Biochemist: This site on an AMP-binding protein from Xenorhabdus bovienii offers a greasy helix bordered by positive charges. How does a 63-residue minibinder cover the hydrocarbon while accommodating those charges?

The target is SVLRENYQQQHHKPMPVNTLIALYLDRSLEMVISILAVLKAGGAYVPISPEYPPERVDFILQDSQTPCILTQQRYLAALAEYTRSLSDRPILIAAD

The starting binder is GESAEEERERLRRQAGDWYREYLDELYADMDLSEEEKERKKREEFREFMRALEEELDREEREQ

This is the structural model for those sequences.
Amino acid sequence: SVLRENYQQQHHKPMPVNTLIALYLDRSLEMVISILAVLKAGGAYVPISPEYPPERVDFILQDSQTPCILTQQRYLAALAEYTRSLSDRPILIAAD
Amino acid sequence: GESAEEERERLRRQAGDWYREYLDELYADMDLSEEEKERKKREEFREFMRALEEELDREEREQ
Repeated sequence: SVLRENYQQQHHKPMPVNTLIALYLDRSLEMVISILAVLKAGGAYVPISPEYPPERVDFILQDSQTPCILTQQRYLAALAEYTRSLSDRPILIAAD
Repeated sequence: GESAEEERERLRRQAGDWYREYLDELYADMDLSEEEKERKKREEFREFMRALEEELDREEREQ
């Protein structure tokens, strides 16, 4: 699927089973598509609502240590800021 | 191995379980009665599952 192909292109390797993917998405069809993509790739996921307060987003990102955030174009700038201080910055993929 | 129909049922179950847990987390801190929380979660879950079935149908047609 789209997620697995993007992951392979950006990481130059297949997506490992149970890879934890953060989902930073509106509650919409994009969320449905993204969940299916993660499940078909054999991955696991952690949801992060765009409505969460910033400190909660920071905690989830730091605690999860996710290598990848699946998101939407309009959230890329905000996520770049959230991930700026992380030692291992996740790859940001816009699904739209 | 897993048939196409078995894969679809597994995906439906996994996505449904995940979205239910997501809704529980999302509504946990909301200032609503427990009755209103359950009503909203039930409605949102139903809408999610409908969209999921439509997307699975679309994918099968494109194979």

Structural biologist: It brings two helices to the task. All structures here, and all gains or losses in binding, are computed rather than measured. Each round is compared with the best design so far, the baseline.

Biochemist: Tell me whether L26E affects binding.

Structural biologist: It doesn't appear to in the predictions, so the baseline stays. Leu26, on the binder's first helix, rests against target Arg27. Glutamate forms a salt bridge with that arginine but also approaches target Glu51, so attraction and repulsion may cancel.

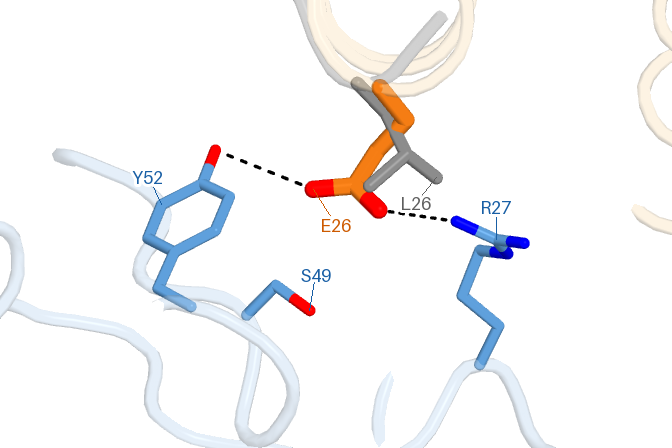
L26E beside target Arg27, Ser49 and Tyr52, with the old side chain gray, the new one orange and target residues blue. These views use one predicted model apiece and draw its polar contacts as dashes; only those that persist from model to model count as bonds in the text.

Biochemist: True or false: Y22I+E25N makes a weaker binder.

Structural biologist: True, it is predicted to be weaker. On the first helix, Tyr22 lies against target Arg27, Met31 and Pro47, while Glu25 grazes target Arg56. The variant cannot be placed reliably, so its contacts are unknown. Isoleucine may lack the ring's reach, but either substitution could be responsible.

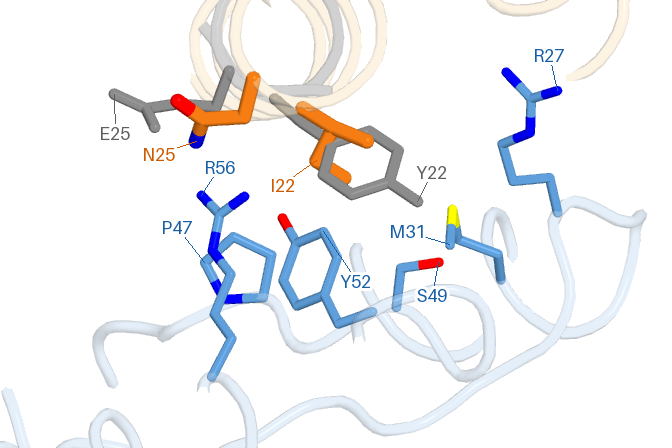
Y22I+E25N with target Arg27, Met31, Pro47, Tyr52 and Arg56.

Biochemist: With L11W+A51W, would the binder hold on more firmly?

Structural biologist: No, far less firmly in the model, with no dependable pose. Leu11 on the first helix meets target Leu39 and Lys40, and Ala51 on the second just reaches target Val32. A bulky indole could crowd either spot.

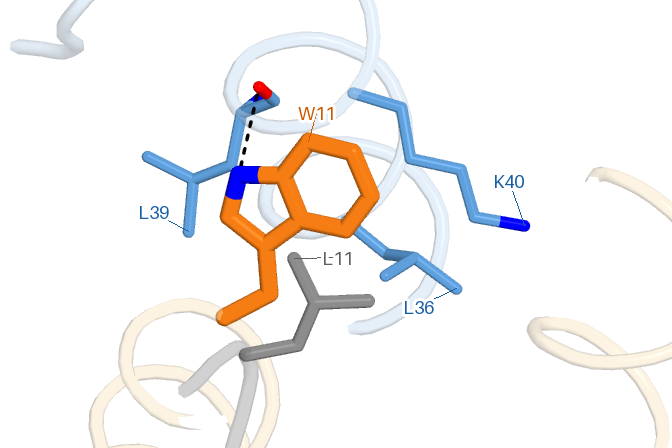
L11W near target Leu36, Leu39 and Lys40.

Biochemist: Does L11M+Y22A weaken binding?

Structural biologist: Yes, predicted binding falls sharply, and the binder's placement becomes uncertain. Alanine removes the ring that covers target Arg27, Met31 and Pro47, while methionine puts a more flexible chain by target Leu39 and Lys40. I suspect the missing ring, though the pair doesn't isolate it.

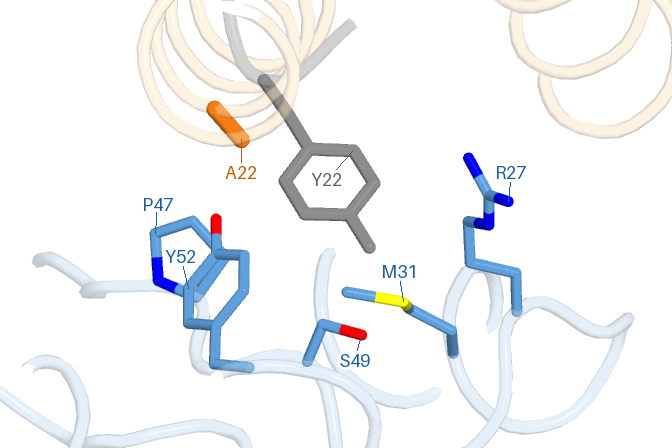
Y22A near target Arg27, Met31 and Pro47.

Biochemist: Is it correct to say that E44Y outperforms the baseline?

Structural biologist: No, it is predicted to underperform badly. Glu44, on the second helix, makes a salt bridge with target Arg27, and the tyrosine variant has no trustworthy pose. A neutral ring cannot replace that charge pairing, which probably helps anchor the helix.

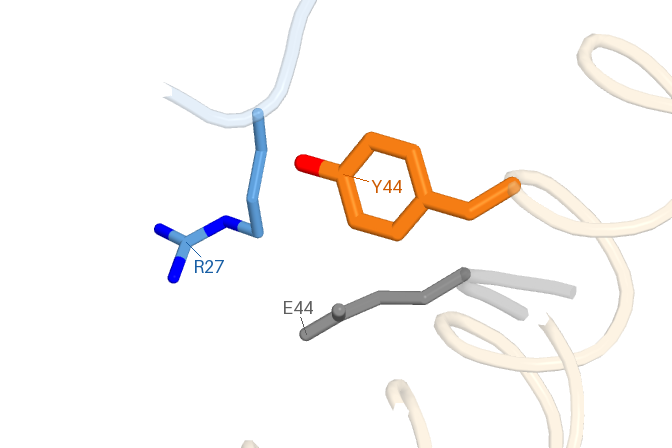
E44Y beside target Arg27.

Biochemist: Tell me whether Y19V+Y22W changes binding.

Structural biologist: It seems to: computed binding weakens greatly. Both first-helix tyrosines touch target Met31, and Tyr22 also meets target Arg27 and Pro47. No reliable arrangement emerges afterward. Shrinking one side chain while enlarging the other may spoil the fit, and valine is also a poorer helix former.

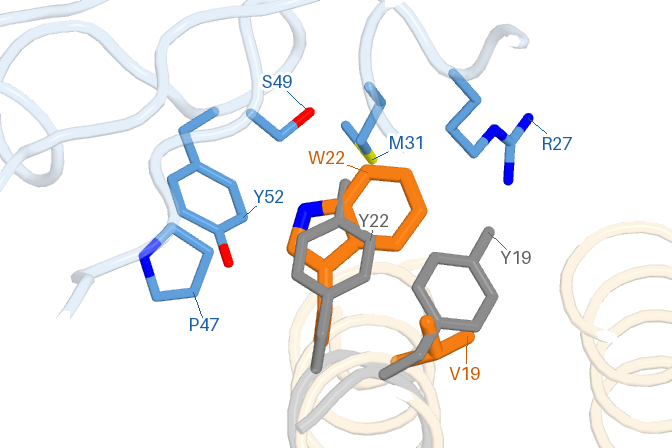
Y19V+Y22W with target Arg27, Met31 and Pro47.

Biochemist: True or false: E55Q makes a weaker binder.

Structural biologist: False, it is predicted to be far stronger and becomes the baseline. Glu55, on the second helix, lies against target Ile33 and Leu36. Glutamine keeps both and adds target Val32, while binder Trp18 loses contact with target Leu23. A neutral amide may sit more comfortably on this hydrocarbon patch, at least in this version of the binder.

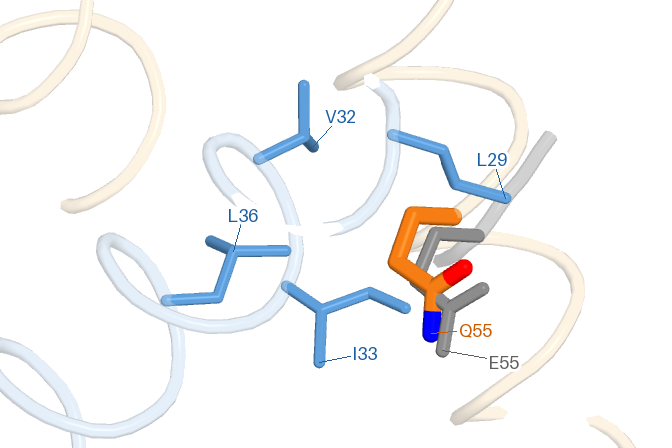
E55Q among target Leu29, Val32, Ile33 and Leu36.

Biochemist: Would L23Q give a firmer hold?

Structural biologist: No, the modelled hold is looser. The binder's Leu23, on the first helix, only brushes target Arg27, and glutamine makes no lasting target contact. That explains little; perhaps leucine helps support the binder's own fold.

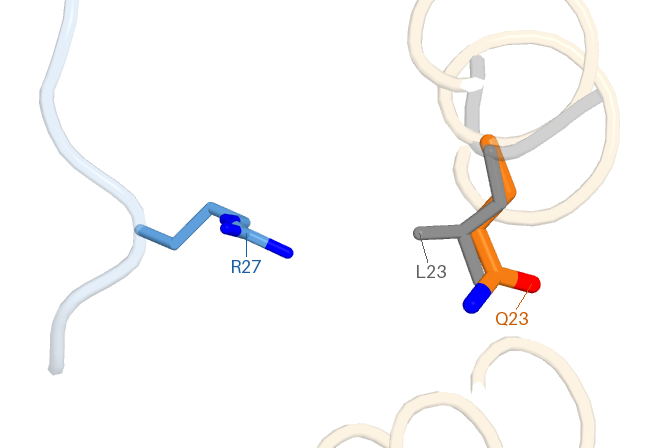
L23Q near target Arg27.

Biochemist: Does E25K+E59M weaken binding?

Structural biologist: Yes, severely in the prediction, leaving no credible pose. Methionine cannot keep the salt bridge from second-helix Glu59 to target Lys40. Binder Glu25 skims target Tyr52 and Arg56, so lysine there might be repelled by the arginine. Either change could contribute.

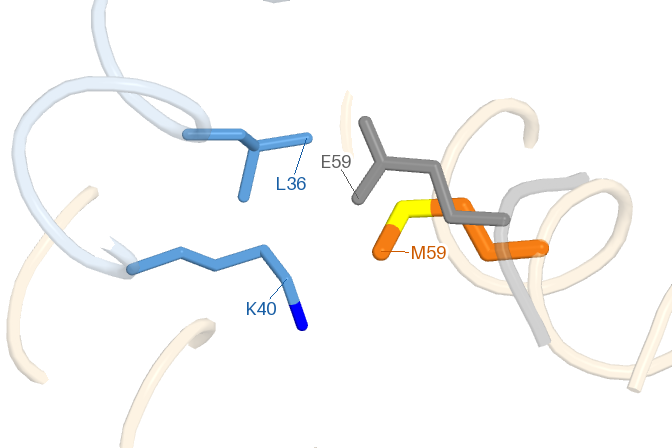
E59M beside target Leu36 and Lys40.

Biochemist: Is it fair to say that E25D+A51L outperforms the baseline?

Structural biologist: Yes, it is predicted to bind better, and both substitutions join E55Q in the baseline. Asp25 keeps the same faint contacts with target Tyr52 and Arg56. Leu51 lightly touches target Leu29 as well as the Val32 that alanine reaches. Extra hydrophobic coverage is plausible, but neither substitution can take the credit alone.

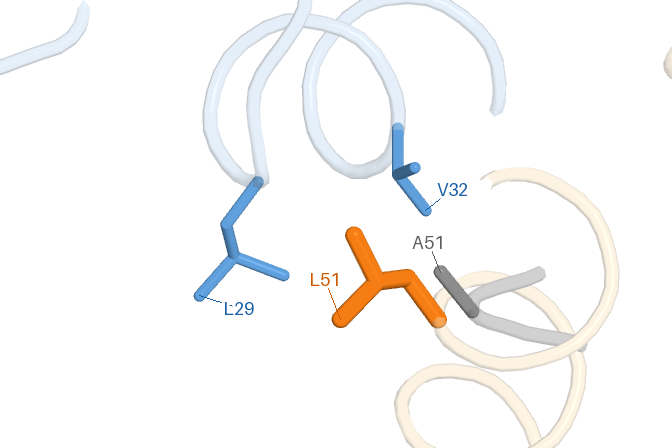
A51L near target Leu29 and Val32.

Biochemist: Tell me whether L26E affects binding on this baseline.

Structural biologist: It seems to: predicted binding now weakens. Glutamate trades leucine's packing against target Arg27 for a salt bridge to it and a hydrogen bond to target Tyr52. Those contacts don't explain the decline. In both attempts, the polar gains may fail to outweigh the cost of lost packing and of stripping water from a carboxylate.

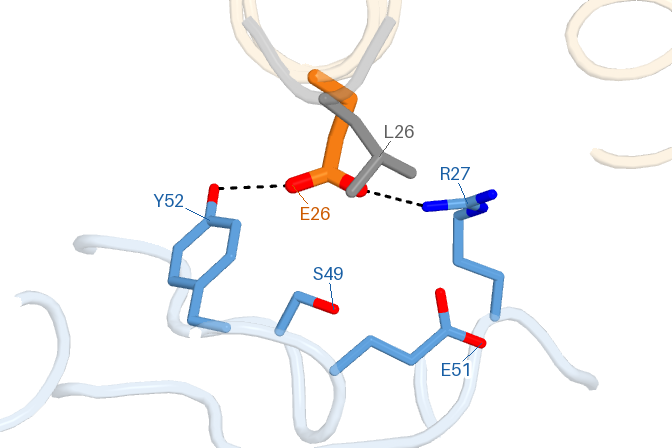
L26E with target Arg27, Ser49, Glu51 and Tyr52.

Biochemist: True or false: F48T makes a weaker binder.

Structural biologist: True, much weaker by computation. Phe48, on the second helix, covers target Val32 and Ile35, and the threonine variant cannot be positioned with confidence. A small polar side chain probably leaves that greasy surface poorly covered.

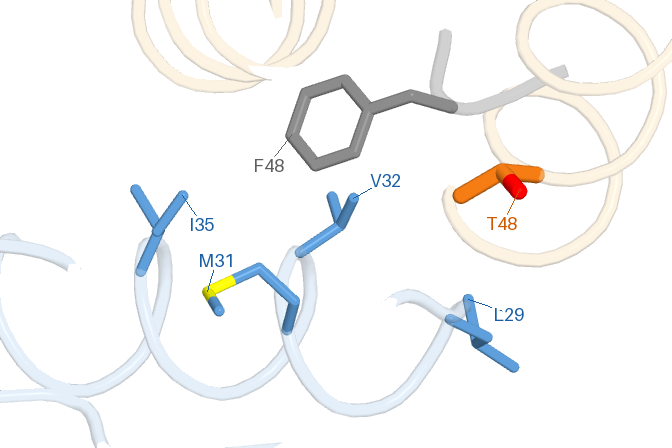
F48T among target Leu29, Met31, Val32 and Ile35.

Biochemist: With L51K, would the binder grip more firmly?

Structural biologist: No, its expected grip is far weaker. Like leucine, lysine grazes target Leu29 and Val32, and it also reaches target Ser28. Binder Tyr19 gains contact with target Met31, but binder Gln55 loses target Val32. A charge beside nonpolar residues may be costly, though these modest shifts hardly explain so large a drop.

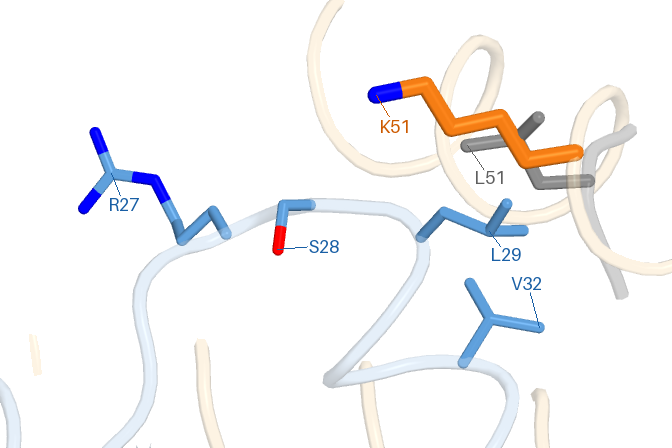
L51K near target Arg27, Ser28, Leu29 and Val32.

Biochemist: Does E59W weaken binding?

Structural biologist: Yes, the predicted loss is large. Tryptophan lies against target Leu36 and Lys40 but gives up Glu59's salt bridge to that lysine. Binder Glu7 pairs with it instead, while binder Leu11 and Gln55 lose target Leu36 and Val32, respectively. The new contacts apparently cannot make up for the original ion pair and the disturbed packing.

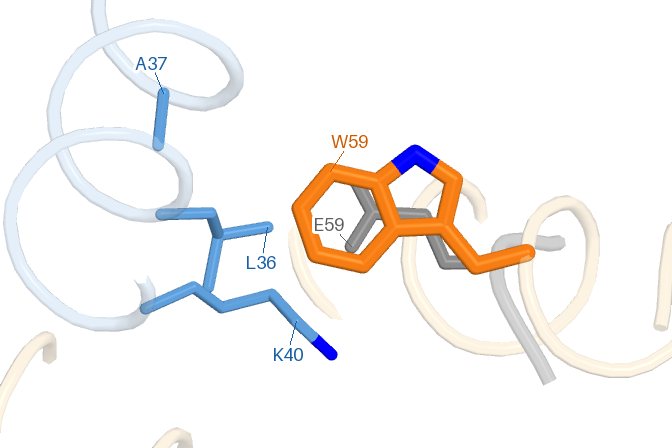
E59W beside target Leu36, Ala37 and Lys40.

Biochemist: Is it correct that Y22R+L26D outperforms the baseline?

Structural biologist: No, it falls far short in the model. Tyr22 here spans target Arg27, Met31, Pro47 and Ser49, whereas arginine keeps only Pro47. Asp26 gives up leucine's contact with target Arg27 and merely brushes target Tyr52. Both positions let go of Arg27, so their combined loss of packing is a likely cause.

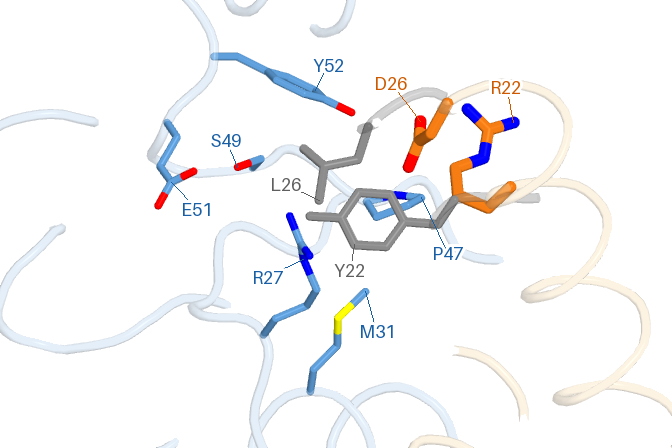
Y22R+L26D with target Arg27, Met31, Pro47, Ser49 and Tyr52.

Biochemist: Tell me whether W18G affects binding.

Structural biologist: It seems to: predicted binding improves, and the substitution enters the baseline. Trp18, on the first helix, contacts target Met31, Ile35, Tyr45 and Pro47, while glycine scarcely reaches Tyr45. However, binder Ala15 and Tyr19 now make backbone hydrogen bonds with that tyrosine. Glycine usually destabilizes a helix, but removing the indole may let this one settle closer to the target's strand.

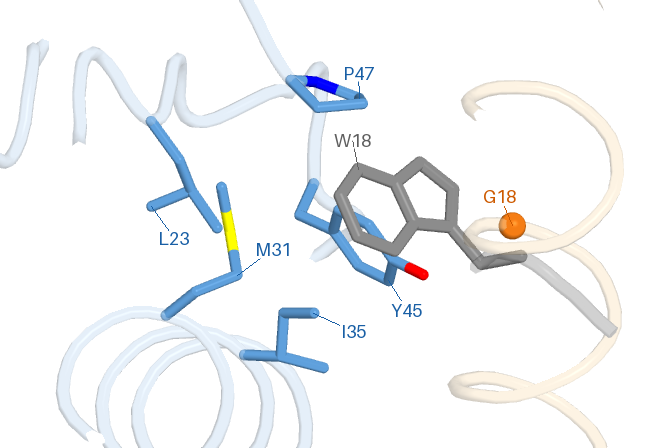
W18G among target Leu23, Met31, Ile35, Tyr45 and Pro47.

Biochemist: True or false: Q55E makes a weaker binder.

Structural biologist: False; computed binding barely shifts, and Gln55 stays. Glutamate retains target Ile33 and Leu36 but loses Val32. This reverses a substitution that earlier brings a large predicted gain, and the local contacts don't explain the difference. The intervening substitutions may make the interface less dependent on this position.

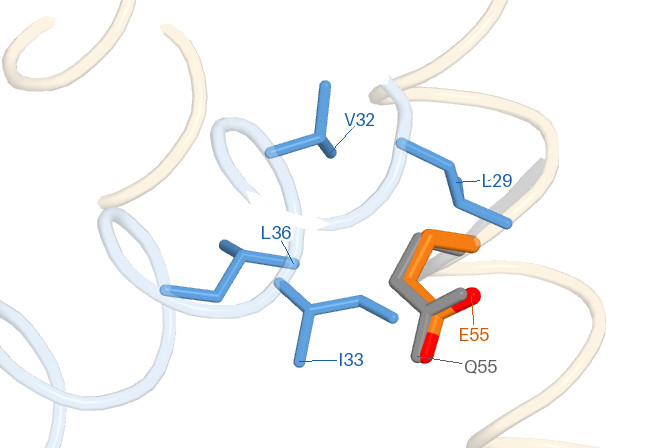
Q55E among target Leu29, Val32, Ile33 and Leu36.

Biochemist: Which design comes out best overall?

Structural biologist: The one carrying W18G+E25D+A51L+E55Q. It is predicted to bind far better than the start, with a confidently modelled interface.

Its sequence is GESAEEERERLRRQAGDGYREYLDDLYADMDLSEEEKERKKREEFREFMRLLEEQLDREEREQ

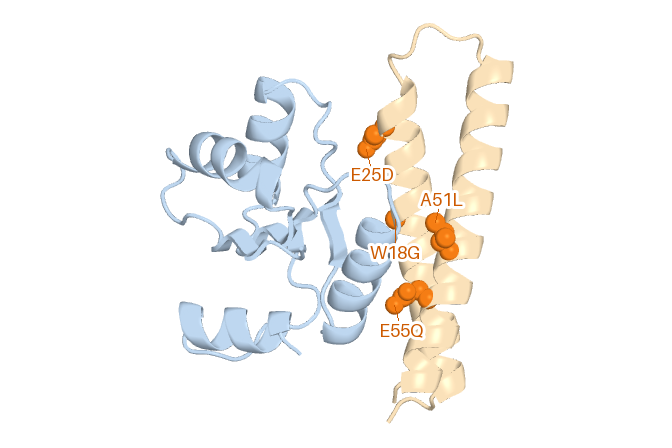
The final complex, with the target pale blue, the binder pale orange and side chains that differ from the start as orange spheres.

Biochemist: So what does this target want from a binder?

Structural biologist: The predictions favor a hydrophobic center with acidic residues around it. Binder Leu11, Phe48, Leu52 and Leu56 cover the target helix from Val32 to Lys40, while binder Tyr22 and Leu26 supply an aromatic ring and a nonpolar chain around target Arg27. Binder Glu44, Glu59 and Asp29 pair with target Arg27, Lys40 and Arg56, respectively. The case for Asp29, Leu52 and Leu56 rests on modelled contacts alone.

They also favor glycine over tryptophan at binder position 18, with nearby backbone hydrogen bonds to target Tyr45, and Leu51 together with Asp25. At position 55, glutamine matches or beats glutamate, depending on the surrounding sequence. They argue against replacing the acids at 44 and 59, putting a small polar residue at 48, or placing lysine at 51 or glutamine at 23. Every variant replacing Tyr22 also fares worse, though always alongside another substitution. And at position 26, trading hydrophobic packing for an extra salt bridge brings no predicted gain.